Mutations in a nanobody designed against a PD-(D/E)XK nuclease family transposase

Target, a PD-(D/E)XK nuclease family transposase: MINSLQIKLHKGQLDELKDEPASLLSFLNVIFKPLSANYEQLKHALEREFRPEGSPEVTRLNFDRIKFDENTGQGSFRIVLDIDYAFGCEDLVTHKKNQTSEWTFIVDYKLLIINLYSSPFIDSRSTAEEF

Starting nanobody, numbered sequentially along the chain: EVQLVESGGGLVQPGGSLTLSCAASGSIGRINSMAWYRQAPGKKRELVAGISEEGIIEYMDSVKGRFTISRDNAKNSVYLQMNSLRAEDTAVYYCTALVVRLPDLKPYDYWGQGTLVTVSS

Folding the sequences together gives this model.
Amino acid sequence: MINSLQIKLHKGQLDELKDEPASLLSFLNVIFKPLSANYEQLKHALEREFRPEGSPEVTRLNFDRIKFDENTGQGSFRIVLDIDYAFGCEDLVTHKKNQTSEWTFIVDYKLLIINLYSSPFIDSRSTAEEF
Amino acid sequence: EVQLVESGGGLVQPGGSLTLSCAASGSIGRINSMAWYRQAPGKKRELVAGISEEGIIEYMDSVKGRFTISRDNAKNSVYLQMNSLRAEDTAVYYCTALVVRLPDLKPYDYWGQGTLVTVSS
């Protein structure tokens, strides 16, 4: 299952993106501020990633293991999340805590966007992409 | 290896129009964005317009309302419609693409060789 997001950035947000742990965390928390459109897109992508037969709902979401290479514009992070599942017509809700999702991102400094891909976004394509 | 080939440059009178085209060929991975830059003699290279795979567009202020960028993802091509051309639009115009290669999602910037646009009476 491939999950990807493309988020438009403000110029000031990119100026604050530096290869320092506090700056990286602040950057992610700003662009994915709870209740924002960006946050809802990420939440929906995670709910698709974690969909079994039930109806998943992300109830907590944090970032850690954040890396960024200022020279290439490529970075990565881990999401630690809690998920509630509602199943069928029964009043069953299952709570799963401390689930994880790995993400890679690429900054496009020309268009002021960040492209994000989940770790399950791996090579399932044909071999026609090379050379 | 991705190759970008520009076309459509030339000599035009002030107030005239030109359409630039750029096609990507070769081992094309995922093209996240395509853009046009320009460089006039003695000037720094500057972004003119860019368009992402999902249609996010940027224009430099001086071309807004006169230039239109569009993209045909099926043909891996980007177009720049330039209207109401002015002498200050004279420059070499370069096509560029940000390509992402699998499996490591590594980004690569590719550039064309440029096409000259001259606006002169």

All structures and binding effects described here were computed, and none is an experimental finding.

Round 1. Engineered into the starting nanobody, the D109W mutation greatly loosened predicted binding. In CDR3, D109 had formed a salt bridge with target K110, and with tryptophan there the nanobody could not be placed reliably on the target. Exchanging a small acid for a bulky neutral ring probably cost the charge pairing and may also have crowded the site. The parent sequence was kept.

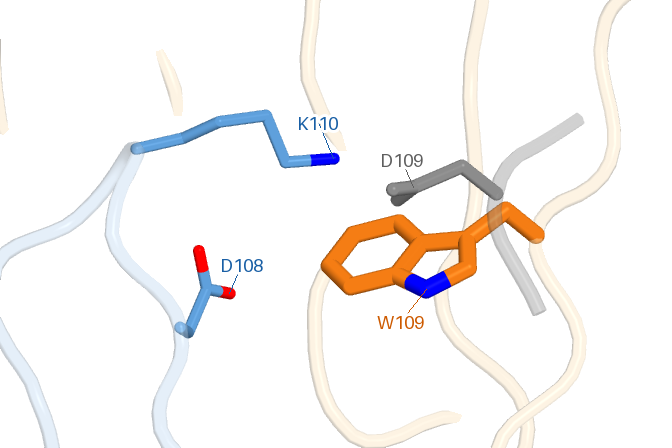
D109W beside target D108 and K110, with the old side chain in gray, the new one in orange and target residues in blue. Each close-up shows one of several predicted models, with close polar atoms joined by dashes; only those that persist from model to model count as bonds in the text.

Round 2. When E58V+P107Y was tried, modelled binding dropped sharply. In the parent sequence, E58 of CDR2 paired with target K8, while P107 of CDR3 rested against target Q74 and I106. The variant had no dependable binding mode and was discarded. Valine cannot form the salt bridge, and tyrosine replaces a compact, backbone-stiffening residue with a large one, so either mutation could have been responsible.

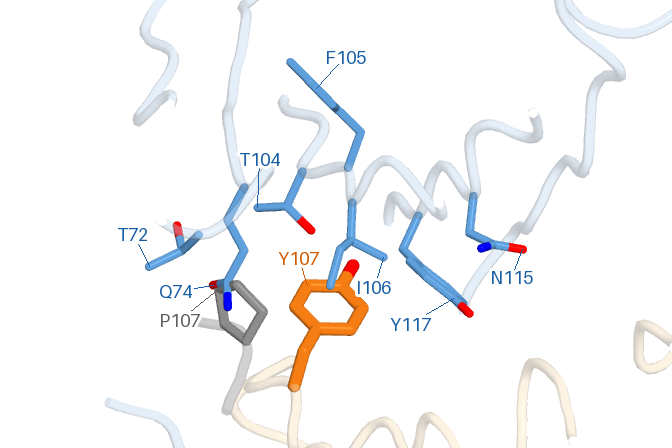
P107Y with nearby target residues, including Q74, T104, I106 and Y117.

Round 3. The predicted interaction of the S27K+E54Y variant kept roughly the strength of the parent sequence. Position 27 in CDR1 made no lasting target contact as either serine or lysine. In CDR2, Y54 lay against target Q6, as the glutamate had, and added a hydrogen bond to target S4. The extra bond came with no net benefit, and neither mutation was retained.

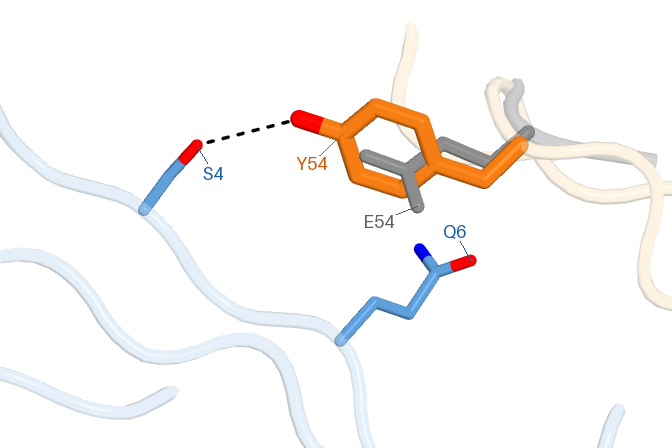
E54Y beside target S4 and Q6.

Round 4. Introduced into the parent sequence, S27Y+N32D loosened predicted binding. N32 in CDR1 had hydrogen-bonded to target Y117, whereas the variant's placement was too uncertain to assign contacts. Because position 27 had no stable contact, N32D seemed the likelier cause: aspartate adds a negative charge and lacks the amide's hydrogen-bond donor. The mutations were not tested separately, and both were dropped.

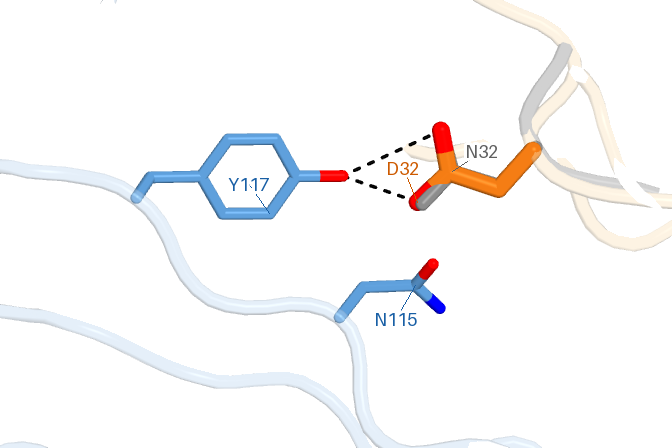
N32D beside target N115 and Y117.

Round 5. With L98F, modelled binding rose. This CDR3 residue lay against target D108 both before and after the change. Elsewhere, nanobody N32 and E54 gained backbone hydrogen bonds to target Q6 and framework L47 met target L111, while nanobody T96 lost contact with target K110. The larger, flat ring may have filled the space better and settled the neighbouring loops onto the target. L98F entered the parent sequence.

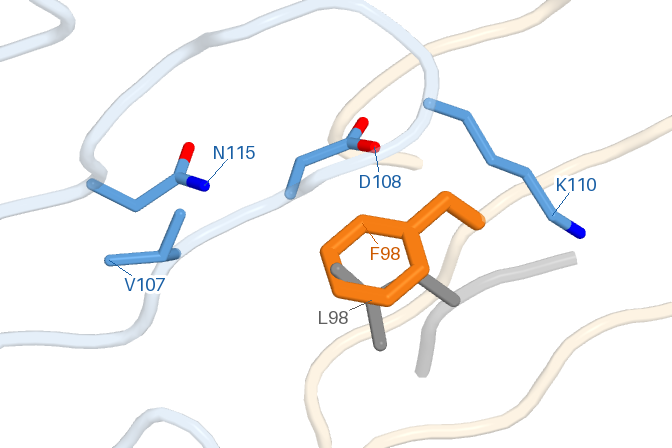
L98F among target V107, D108, K110 and N115.

Round 6. The predicted interaction of the P103R+L105I variant lost strength against the parent sequence. In CDR3, P103 had touched target D123, but arginine found no stable partner despite its complementary charge. I105 preserved the leucine's contacts with target T104 and Y117 but lost its backbone hydrogen bond to target Q74. Nanobody F98 gained a contact with target I106. Removing the proline or adding a branch close to the backbone may have reshaped the loop, and the pair was not kept.

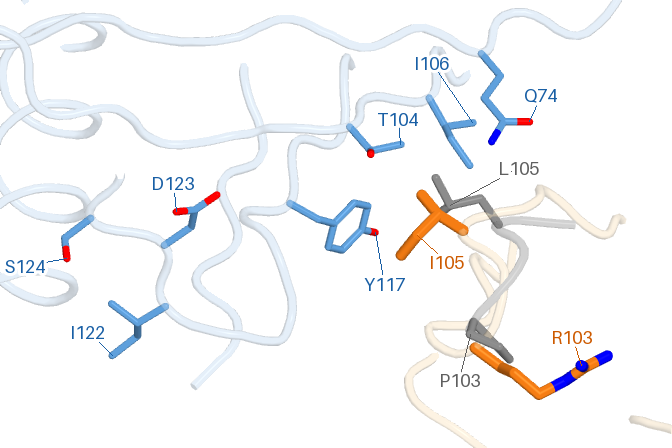
P103R+L105I with target residues including Q74, T104, Y117 and D123.

Round 7. Built into the parent sequence, the I56L mutation tightened predicted binding. Both isomers at this CDR2 position contacted target Q6, I7, K8 and I113. Nanobody R30 gained a hydrogen bond to target S4, and the backbone of nanobody E53 gained one to target Q6, while the bond from nanobody S33 to target D108 disappeared. Leucine branches farther from the backbone, which perhaps let CDR2 fit more closely along the target strand carrying Q6. I56L was carried forward.

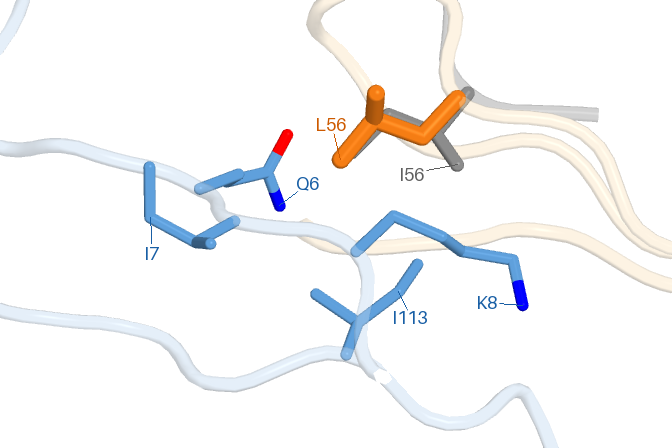
I56L beside target Q6, I7, K8 and I113.

Round 8. V100I was tried, and modelled binding fell. In CDR3, V100 had sat against target I106 and Y117. Isoleucine kept both contacts and also reached target N115, and the hydrogen bond between nanobody S33 and target D108 returned. These added contacts did not explain the decline, although the extra carbon may have strained an already close fit. Valine was retained.

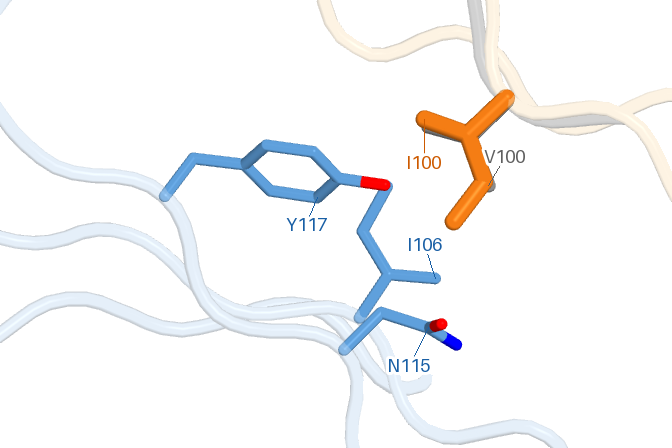
V100I beside target I106, N115 and Y117.

Round 9. The predicted interaction of the I28T+E54Q variant gained strength over the parent sequence. Position 28 in CDR1 had no persistent target contact in either form. Q54 lay against target Q6 and made the same hydrogen bonds to it as E54, one from its own backbone and one to the target's. The contacts therefore offered no explanation. Removing a charge at 54 or a hydrophobic side chain at 28 might have helped, but neither could be credited alone. Both joined the parent sequence.

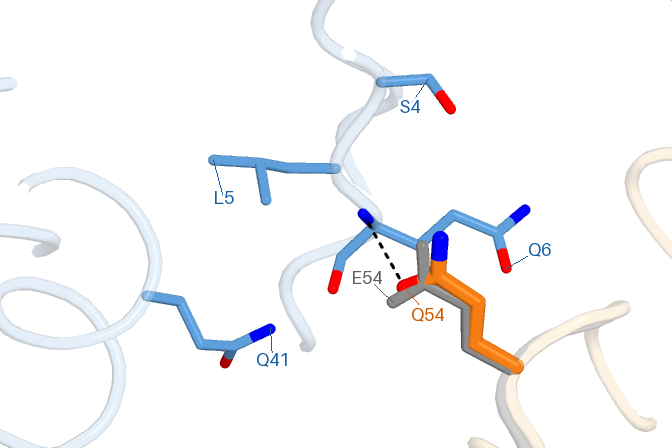
E54Q with target S4, L5, Q6 and Q41.

Round 10. Placed in the parent sequence, the S33F mutation severely weakened predicted binding. S33 in CDR1 had only grazed target Q6, D108, L111 and I113, and no reliable complex emerged with phenylalanine. The gap among those residues was probably wide enough for serine but too narrow for an aromatic ring. The mutation was rejected.

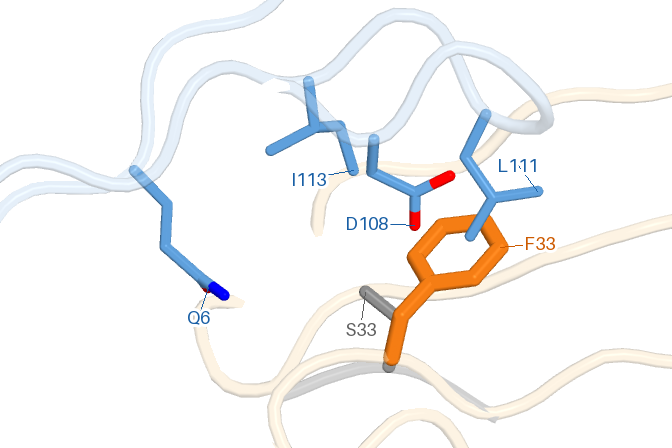
S33F, superimposed on the parent's pose, with target Q6, D108, L111 and I113.

Round 11. On testing F98V, modelled binding dropped steeply. Valine scarcely reached target D108, against which the ring had rested. Farther along CDR3, L102 lost contact with target Y117, and L105 lost its backbone hydrogen bond to target Q74. Together with round 5, this suggested that bulk at position 98 supported the rest of the loop, with phenylalanine serving better than either smaller residue. F98 stayed.

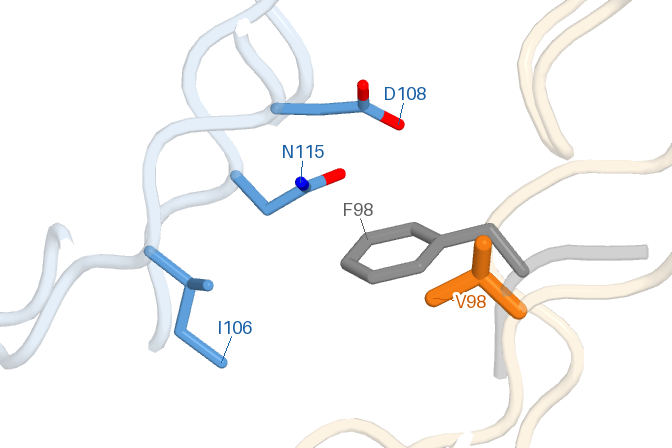
F98V beside target I106, D108 and N115.

Round 12. The predicted interaction of the G50I+D109M variant was far weaker than that of the parent sequence. G50 in CDR2 had lightly touched target L111, and D109 by this stage only brushed target K110. The variant could not be positioned with confidence and was set aside. Isoleucine may have lacked room where there had been no side chain, and methionine removed a negative charge near the lysine, but the two effects could not be separated.

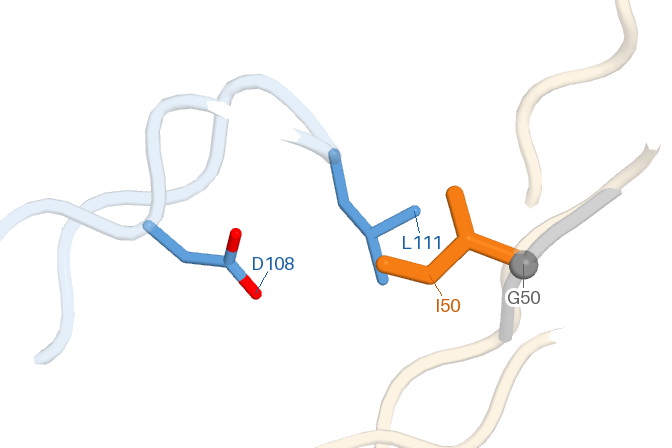
G50I, superimposed on the parent's pose, with target D108 and L111.

Round 13. Engineered into the parent sequence, the S52R mutation greatly loosened predicted binding. The short hydroxyl side chain of S52 in CDR2 had hydrogen-bonded to target Q6, whereas the arginine variant had no well-defined orientation on the target. A long, charged side chain probably could not fit where CDR2 approached the strand so closely. Serine was kept.

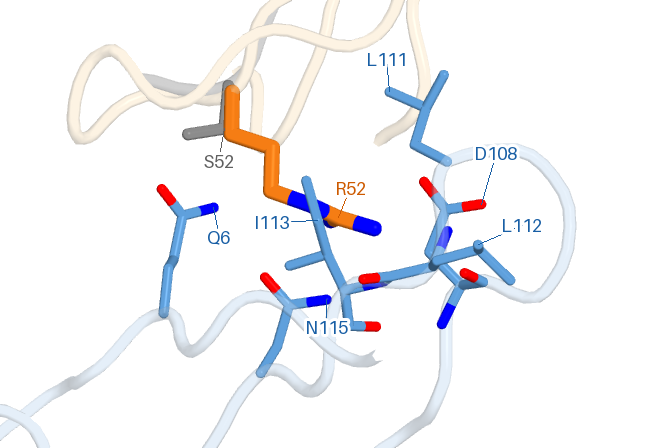
S52R, superimposed on the parent's pose, with target residues including Q6, D108, L111 and I113.

Round 14. With Q54Y+L56R, modelled binding fell sharply. Q54 had hydrogen-bonded to target Q6, and L56 had covered target Q6, I7, K8 and I113; the variant gave no trustworthy arrangement to compare. Tyrosine at 54 had been tolerated in round 3, though in a different background, so suspicion fell mainly on L56R. That mutation would put a positive charge on a partly hydrophobic patch beside target K8. Neither change was adopted.

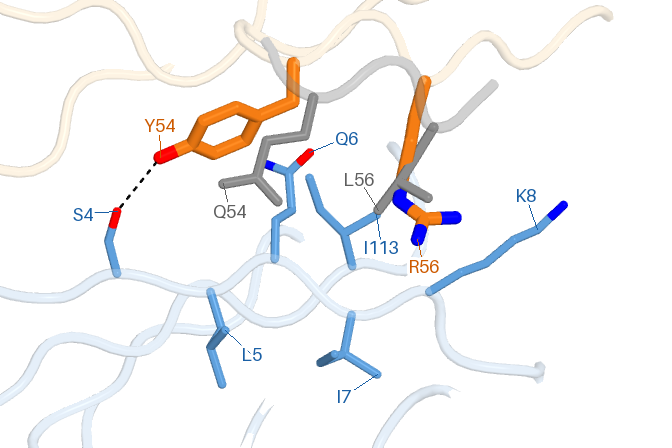
Q54Y+L56R with target S4, L5, Q6, I7, K8 and I113.

Round 15. The predicted interaction of the E58W+D109Q variant lost much of the parent sequence's strength. E58 had formed the salt bridge with target K8, D109 had lain just within reach of target K110, and the variant's binding mode was unresolved. Losing the bridge was a plausible cause, as in round 2, but the bulk of tryptophan or the removal of the second acid could also have contributed. The parent sequence was unchanged.

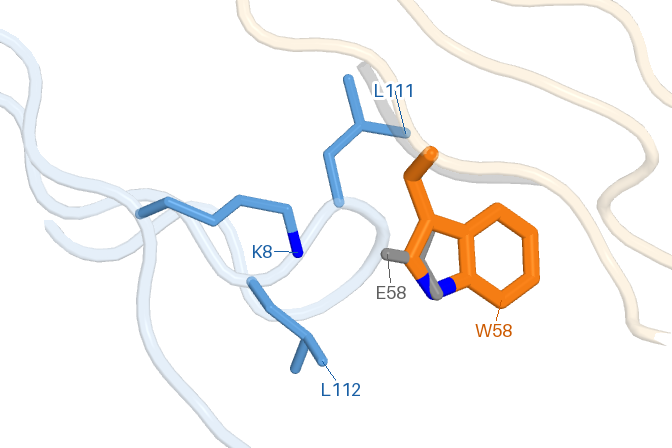
E58W, superimposed on the parent's pose, with target K8, L111 and L112.

The best design was the one from round 9, carrying I28T+E54Q+I56L+L98F. It was predicted to bind far better than the starting nanobody, and its interface was modelled with confidence.

Final nanobody: EVQLVESGGGLVQPGGSLTLSCAASGSTGRINSMAWYRQAPGKKRELVAGISEQGLIEYMDSVKGRFTISRDNAKNSVYLQMNSLRAEDTAVYYCTAFVVRLPDLKPYDYWGQGTLVTVSS

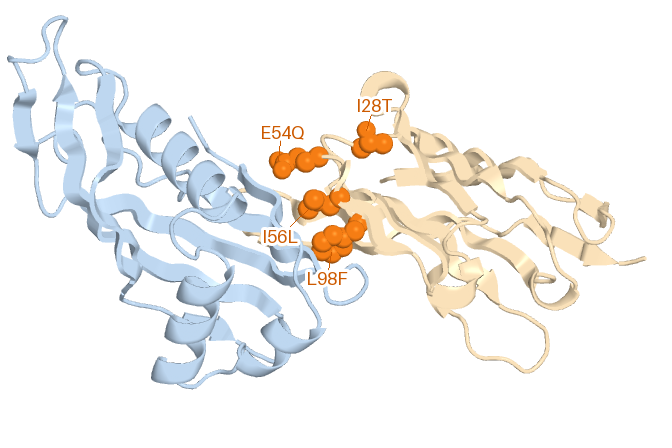
The final complex, with the target in pale blue, the nanobody in pale orange and the side chains of I28T+E54Q+I56L+L98F as orange spheres.

Overall, the predictions favored a binder that surrounded target Q6 with hydrogen bonds, supplied by a small S52 and the backbones of N32, E53 and Q54. The neutral amide of N32 also bonded to target N115 and Y117. Leucine was preferred to isoleucine at nanobody position 56, over target I7 and I113, and an acid at 58 paired with target K8. T28 and Q54 were favored as a pair, with their separate contributions unknown.

In CDR3, the predictions favored closely sized hydrophobic side chains: phenylalanine at 98 against target D108, and valine at 100 against target I106 and Y117. Nanobody L102, L105 and P107 extended this surface, with the L105 backbone bonded to target Q74, while framework L47 covered target L111.

The predictions argued against large side chains at nanobody positions 33 and 52, a small one at 98, isoleucine at 100 and tryptophan at 109. Paired mutations also cautioned, less firmly, against bulk at 50, aspartate at 32, arginine at 56 and replacing the CDR3 prolines. Every variant lacking the acid at 58 or 109 fared much worse. Added contacts did not reliably improve predicted binding, and the gains came from modest changes in side-chain shape, size or polarity.